Mutating a minibinder against a Clostridium IS110 family transposase

The target was an IS110 family transposase from Clostridium.

Target sequence: MNNNIVSLNQSKLFIGIDLAKKIHVAKAIDINGIQVGYLSSLKNDREGFKTFKSWVYKIMKETNTESCIIGMEPTGIYWQRIASYIITSMDNCEAVFVNQQKVKLTRL

Starting binder: SDITPDEIDKIFDEIGLPEDVLAAISDLVESAAEKGQNVAPLLKEFFKRAIRVYTEAKKAGKSPEEIAEMLKNLAKEMKAEQ

A model of the two together, with the target as the first chain:
């Protein structure tokens, strides 16, 4: 039995955040592109960010993933609070700032 | 990289980062992204300096509005440093 094969491919979780003024939405996607979690109410405040952190770590435990990539578009004025929380308060999670046309018009 | 969550929460909760401050942070980040720079370390550095500005200004008796203006200027200054 090859125990190494069983453990190899489950190292990363992918989360996309759809930003809004007061309440964001987040989806968790595994390496195969399958949605493995959905958070419909991510308040843009400290309470909401703590709930988000707990939700992420729960999914990582459930999916046996070791690290997480959290993507959002850095447009407008609603991303800064949650981005700062991710980079200061969430171990093994990396904030990645993405858009469909990154080099041109991410948002102005 | 010695920023704590409590320090960032202080800034967001106590001064209520106005829209023009948030826009200045977005301008900083967009400028860096256009130059191919990694945004996460830049944002960390901004908040490291922002905590220092906040702490000094609060000790000097500055109002939340004055501190917000200082943070907006910090973002503009950092954008110019790039």
């Amino acid at each position: 039995m090859n125990n190494n094969i069983v453990s190899l491919n489950q190292s990363k979780l992918f989360i996309g955040i759809d930003l809004a003024k007061k309440i964001h939405v987040a989806k968790a996607i595994d390496i195969n592109g399958i949605q493995v979690g959905y958070l419909s109410s991510l308040k843009n405040d400290r309470e909401g960010f703590k709930t988000f952190k707990s939700w992420v770590y729960k999914i990582m435990k459930e999916t046996n993933t070791e690290s997480c990539i959290i993507g959002m578009e850095p447009t407008g004025i609603y991303w800064q609070r949650i981005a700062s929380y991710i980079i200061t308060s969430m171990d093994n999670c990396e904030a990645v700032f993405v858009n469909q046309q990154k080099v041109k018009l991410t948002r102005l | 990289s010695d920023i704590t969550p409590d320090e960032i929460d202080k800034i967001f909760d106590e001064i209520g980062l106005p829209e023009d401050v948030l826009a200045a942070i977005s301008d900083l980040v967009e400028s860096a992204a256009e130059k191919g720079q990694n945004v996460a370390p830049l944002l960390k550095e901004f908040f490291k300096r922002a905590i220092r500005v906040y702490t000094e200004a609060k000790k000097a008796g500055k109002s939340p509005e004055e501190i917000a203006e200082m943070l907006k200027n910090l973002a503009k200054e950092m954008k110019a440093e790039q």

All structures and changes in binding described here were computed, not measured.

The first step was I8→V + D9→G, in the binder's first helix. I8 lay against the target's S84, and D9 formed a salt bridge with its R46. Predicted affinity decreased, so the start remained the working design. No reliable bound structure emerged. Glycine cannot form the bridge and tends to loosen helices, either of which may have mattered.

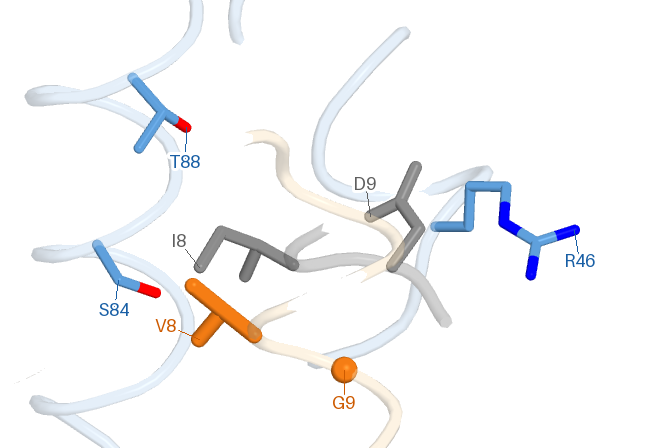
I8→V + D9→G near target R46, S84 and T88, with old side chains gray, new ones orange and target residues blue. The close-ups each come from a single predicted structure, whose polar contacts are dashed; the text counts only contacts that most of the models share.

Next came F12→R + L22→A. F12 rested on the target's Q80 and R81, while L22, in the second helix, touched I77 and hydrogen-bonded to Q80 through backbone. The variant was a weaker predicted binder and was dropped. Its placement was uncertain, but it gave up hydrophobic bulk and probably put a positive charge beside target R81.

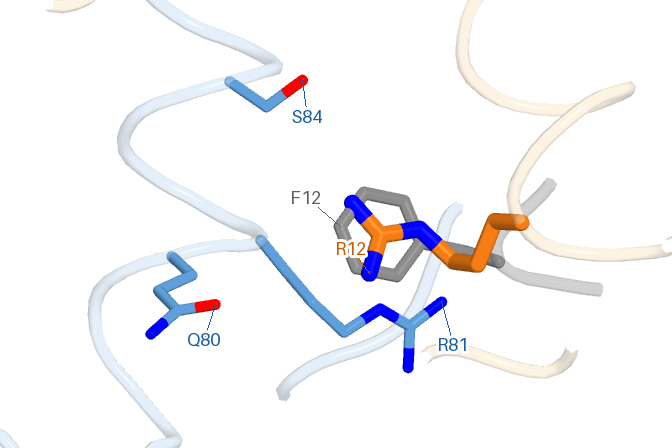
F12→R with target Q80, R81 and S84.

In A23→R + L43→F, the old alanine grazed target I77, and the leucine, in the third helix, met target I87. Computed binding stayed about level, and the working design was unchanged. R23 leaned on I77, and F43 spread across target W79, Q80, A83, S84 and I87. More contact did not bring a better prediction.

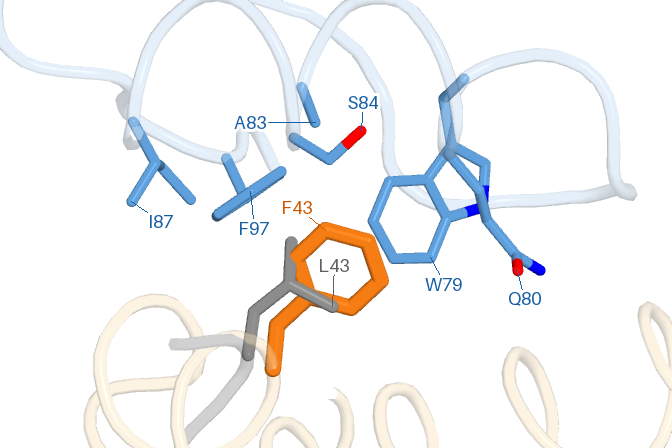
L43→F with target W79, Q80, A83, S84, I87 and F97.

I15→V + A33→M changed two residues with no consistent target contact. The variant behaved as a greatly improved binder in the prediction and became the working design. V15 still made no steady contact, but M33 reached the target's P74, F97, V98 and N99. A flexible, nonpolar side chain covering this largely hydrophobic patch is the likely explanation, though neither mutation was tested alone.

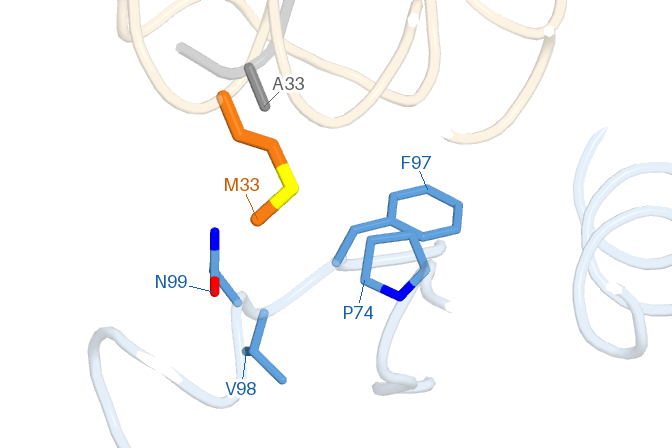
A33→M with target P74, F97, V98 and N99.

L22→F + V39→T altered the leucine on target I77 and Q80 and the valine on target F97. Predicted affinity fell sharply, and the pair was rejected. The modelling found no convincing complex. The ring may have fitted poorly at 22, or threonine's hydroxyl may have been ill suited to the aromatic F97.

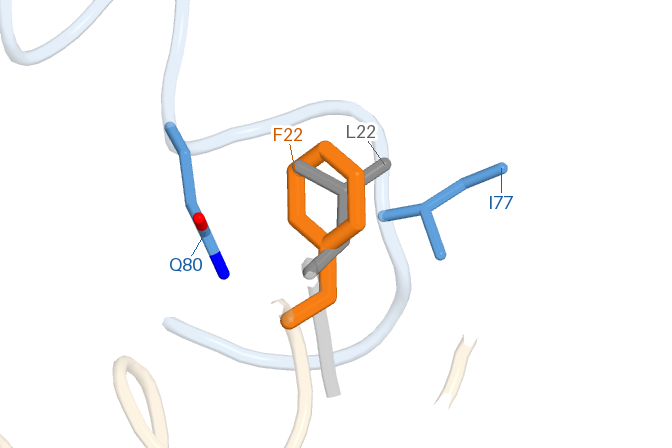
L22→F with target I77 and Q80.

The next step was E30→Q + L43→H. E30 had no stable contact, while L43 now sat against target W79, A83 and I87. This variant was a much weaker predicted binder than the working design, which stood. Q30 only brushed target P74 and N99. H43 touched W79 and Q80 and hydrogen-bonded to S84, but left A83 and I87. The binder's I25 also lost W79, and its F47 lost S84, suggesting that a polar ring unsettled the hydrophobic packing.

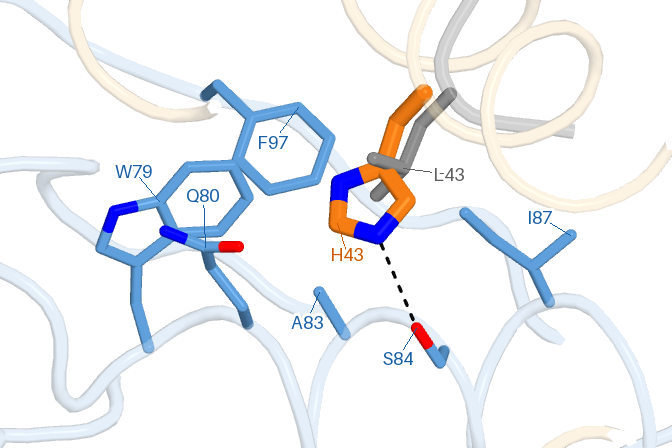
L43→H with target W79, Q80, A83, S84, I87 and F97.

E19→L + L22→R replaced two residues that touched target I77, with L22 also holding Q80. Modelled binding went down, and neither was kept. Both new residues retained the old contacts, and R22 added a hydrogen bond to the I77 backbone. However, the binder's S26 lost its bond to the backbone of target G76, so the trade may have been unfavorable.

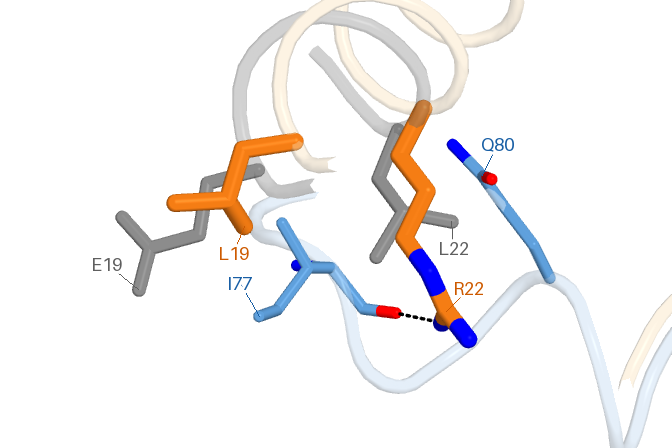
E19→L + L22→R with target I77 and Q80.

E30→F + E34→Q replaced two second-helix glutamates that had no lasting hold on the target. The variant was modelled as a severely compromised binder and was set aside. F30 skimmed target N99, and Q34 skimmed K102. These faint contacts do not explain so large a drop.

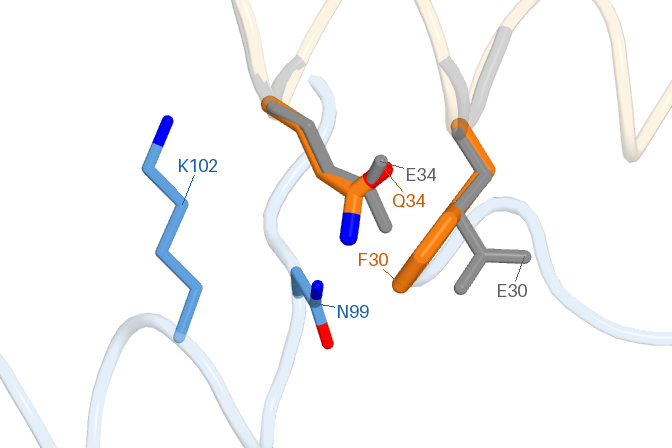
E30→F + E34→Q with target N99 and K102.

I8→V returned, this time as I8→V + D9→E. In the working design, I8 only brushed target S84, and D9 formed salt bridges with R46 and R81. Predicted affinity increased, and both mutations were carried forward. V8 lightly touched S84 and T88, while E9 lay against R46, F49 and R81 and kept the R81 bridge. The binder's D13 picked up a bridge to R46, and its P5 met T88. The longer acid may have settled the helix better against the arginines, although valine's share is unknown.

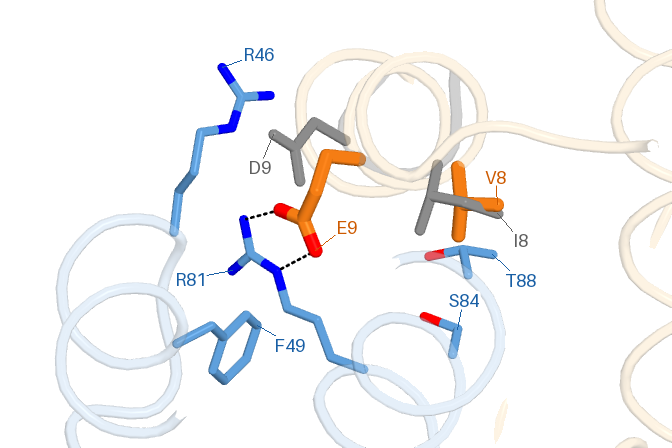
I8→V + D9→E with target R46, F49, R81, S84 and T88.

E9→N + E30→W changed that new glutamate, with its bridge to target R81, along with the unengaged E30. The variant was a weaker predicted binder and was not adopted. N9 still touched R46, but lost F49 and held R81 by a hydrogen bond instead. W30 covered target P74, T75 and N99 and bonded to the P74 backbone, and the binder's M33 regained contact with F97. Losing the charge at 9 plausibly outweighed these additions.

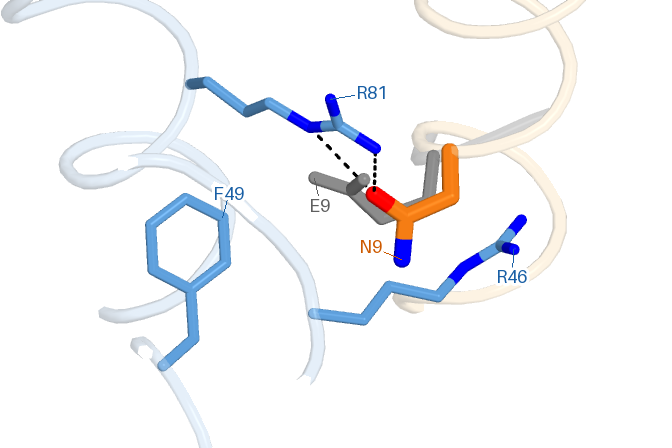
E9→N with target R46, F49 and R81.

In L22→W + S26→V, the leucine had touched target I77 and Q80, and the serine had hydrogen-bonded to W79, Q80 and the G76 backbone. Computed binding dropped steeply, leaving the working design in place. No dependable binding mode was found. Valine lacks the hydroxyl for those bonds, and tryptophan may have been too bulky.

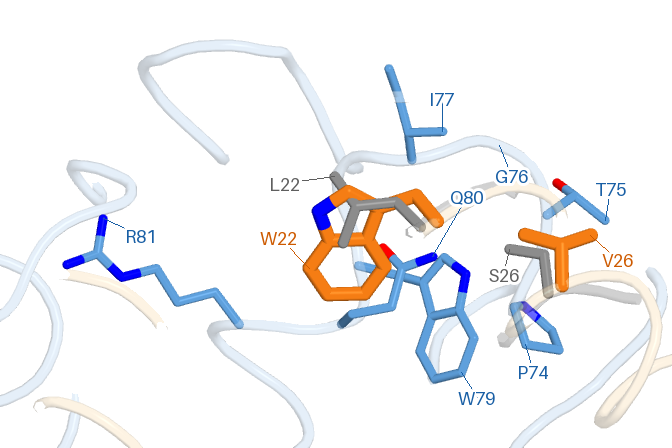
L22→W + S26→V laid onto the earlier design's pose, with target G76, I77, W79 and Q80.

M33→E + K44→F replaced the methionine on target P74 and V98 and the lysine on target I87. The prediction showed a badly compromised binder, which was discarded. It could not be placed with confidence. A charge on the hydrophobic patch is a plausible cause, though the ring at 44 may have contributed.

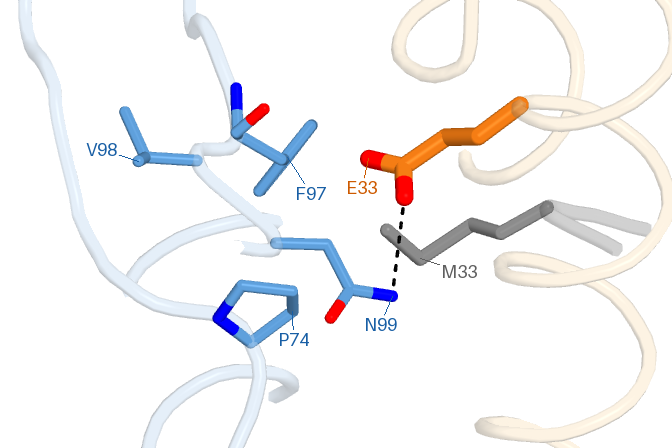
M33→E with target P74, F97, V98 and N99.

E9→K + F12→M followed. E9 contacted target R46, F49 and R81, and F12 lay on Q80 and R81. Predicted affinity decreased greatly, and the working design was retained. There was no trustworthy complex to inspect, but lysine would be expected to repel the arginines that glutamate attracted.

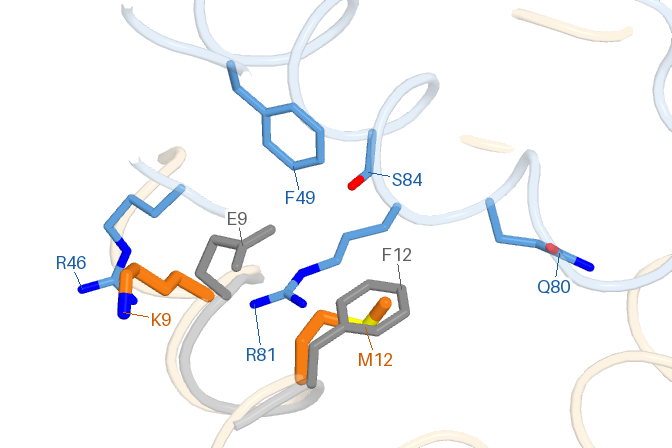
E9→K + F12→M laid onto the earlier design's pose, with target R46, F49, Q80 and R81.

In V8→L + E19→L, the valine had grazed target S84 and T88, and the glutamate had rested on target I77. The variant was a far weaker predicted binder and was dropped. Its bound position was unresolved, so contacts offer no explanation. E19→L had now appeared in two losing pairs, which casts suspicion on it without isolating it.

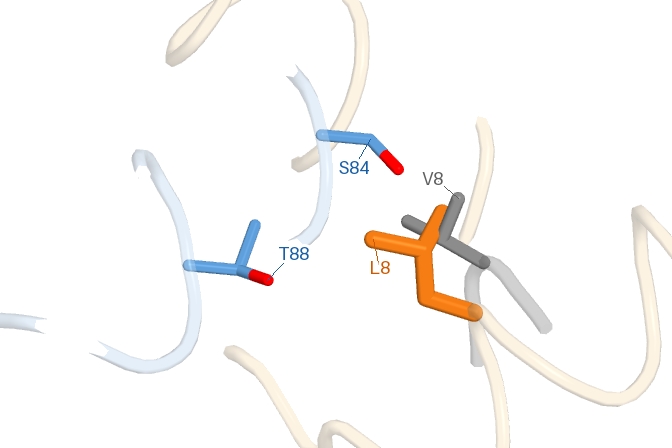
V8→L with target S84 and T88.

F12→Q + L22→S put polar side chains in place of the hydrophobic pair on target I77, Q80 and R81. Modelled binding went down, and neither mutation was carried on. Q12 hydrogen-bonded to S84 and, through backbone, to R81. S22 kept I77 and the backbone bond to Q80, but both positions stopped packing against Q80. The binder's E9 switched its bridge from R81 to R46, its D13 lost R46, and its M33 and L43 gained F97. The new contacts apparently did not replace the hydrophobic cover.

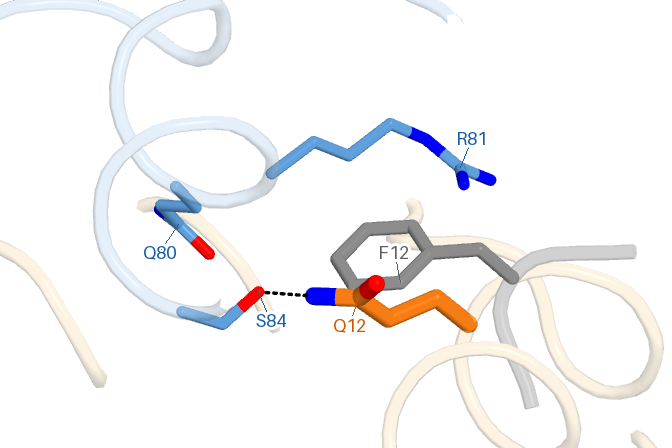
F12→Q with target Q80, R81 and S84.

V29→A + V39→A shortened one valine on target P74 and W79 and another on target F97. The variant behaved as a compromised binder in the prediction and was rejected. A29 kept W79 but lost P74, while A39 still reached F97, as did the binder's M33. The smaller side chains probably filled this surface less snugly.

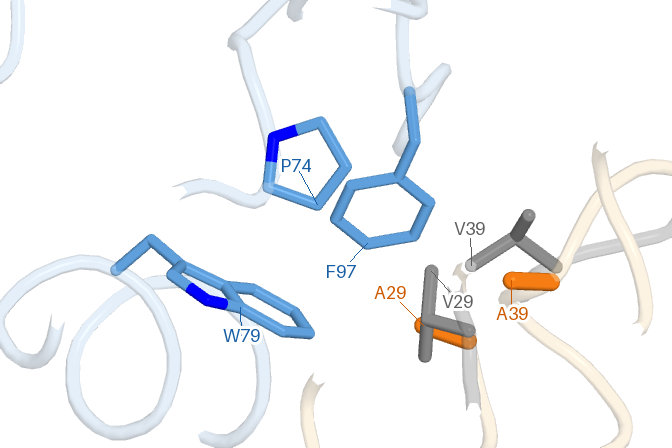
V29→A + V39→A with target P74, W79 and F97.

P5→A + E30→Q changed a first-helix proline that touched target Y85, T88 and S89, and a glutamate without steady contact. Predicted affinity increased, making this the working design. A5 kept only Y85, while Q30 hydrogen-bonded to target N99 and the P74 backbone. Unlike glutamate, glutamine can donate a hydrogen bond to a backbone carbonyl, which may have helped. Yet Q30 made no such bonds in the weaker variant with H43, so its value probably depended on context, and A5 may share the credit.

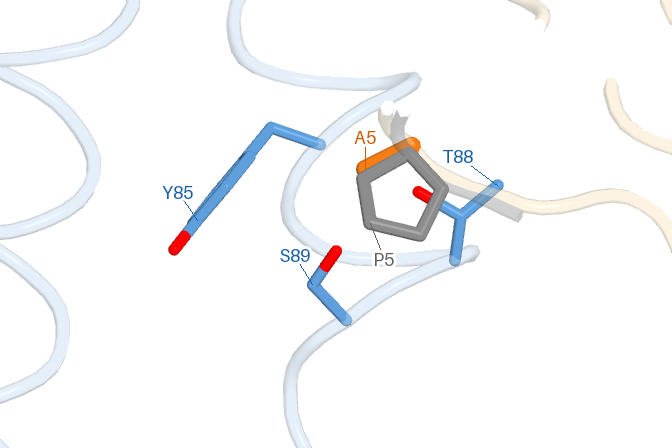
P5→A with target Y85, T88 and S89.

That design was the best overall, with much stronger predicted binding than the start. It carried P5→A + I8→V + D9→E + I15→V + E30→Q + A33→M.

Final binder: SDITADEVEKIFDEVGLPEDVLAAISDLVQSAMEKGQNVAPLLKEFFKRAIRVYTEAKKAGKSPEEIAEMLKNLAKEMKAEQ

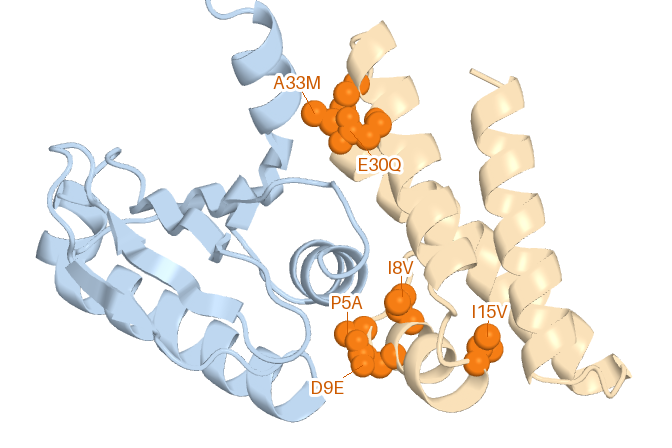
The final complex, with the target pale blue, the binder pale orange and side chains that differ from the start as orange spheres.

For this target, the predictions favored acidic binder residues facing R46 and R81, with glutamate at 9 supported by D6 and D13. They favored hydrophobic side chains along the rest of the site: binder F12 on target R81, L22 on I77 and Q80, V29 and M33 around P74, V39 on F97, and leucine at 43 on W79, A83 and I87, where phenylalanine also seemed tolerated. The binder's S26 and Q30 supplied hydrogen bonds in and around the target's P74–G76 loop.

Because mutations came in pairs, the warnings are inferences. The predictions disfavored variants that removed or reversed the charge at binder position 9, replaced F12, L22, E19 or S26, shrank the valines at 29 and 39, put polar groups at 33, 39 or 43, or placed an aromatic ring at 30. Extra contacts alone were a poor guide, especially when existing packing or salt bridges were lost.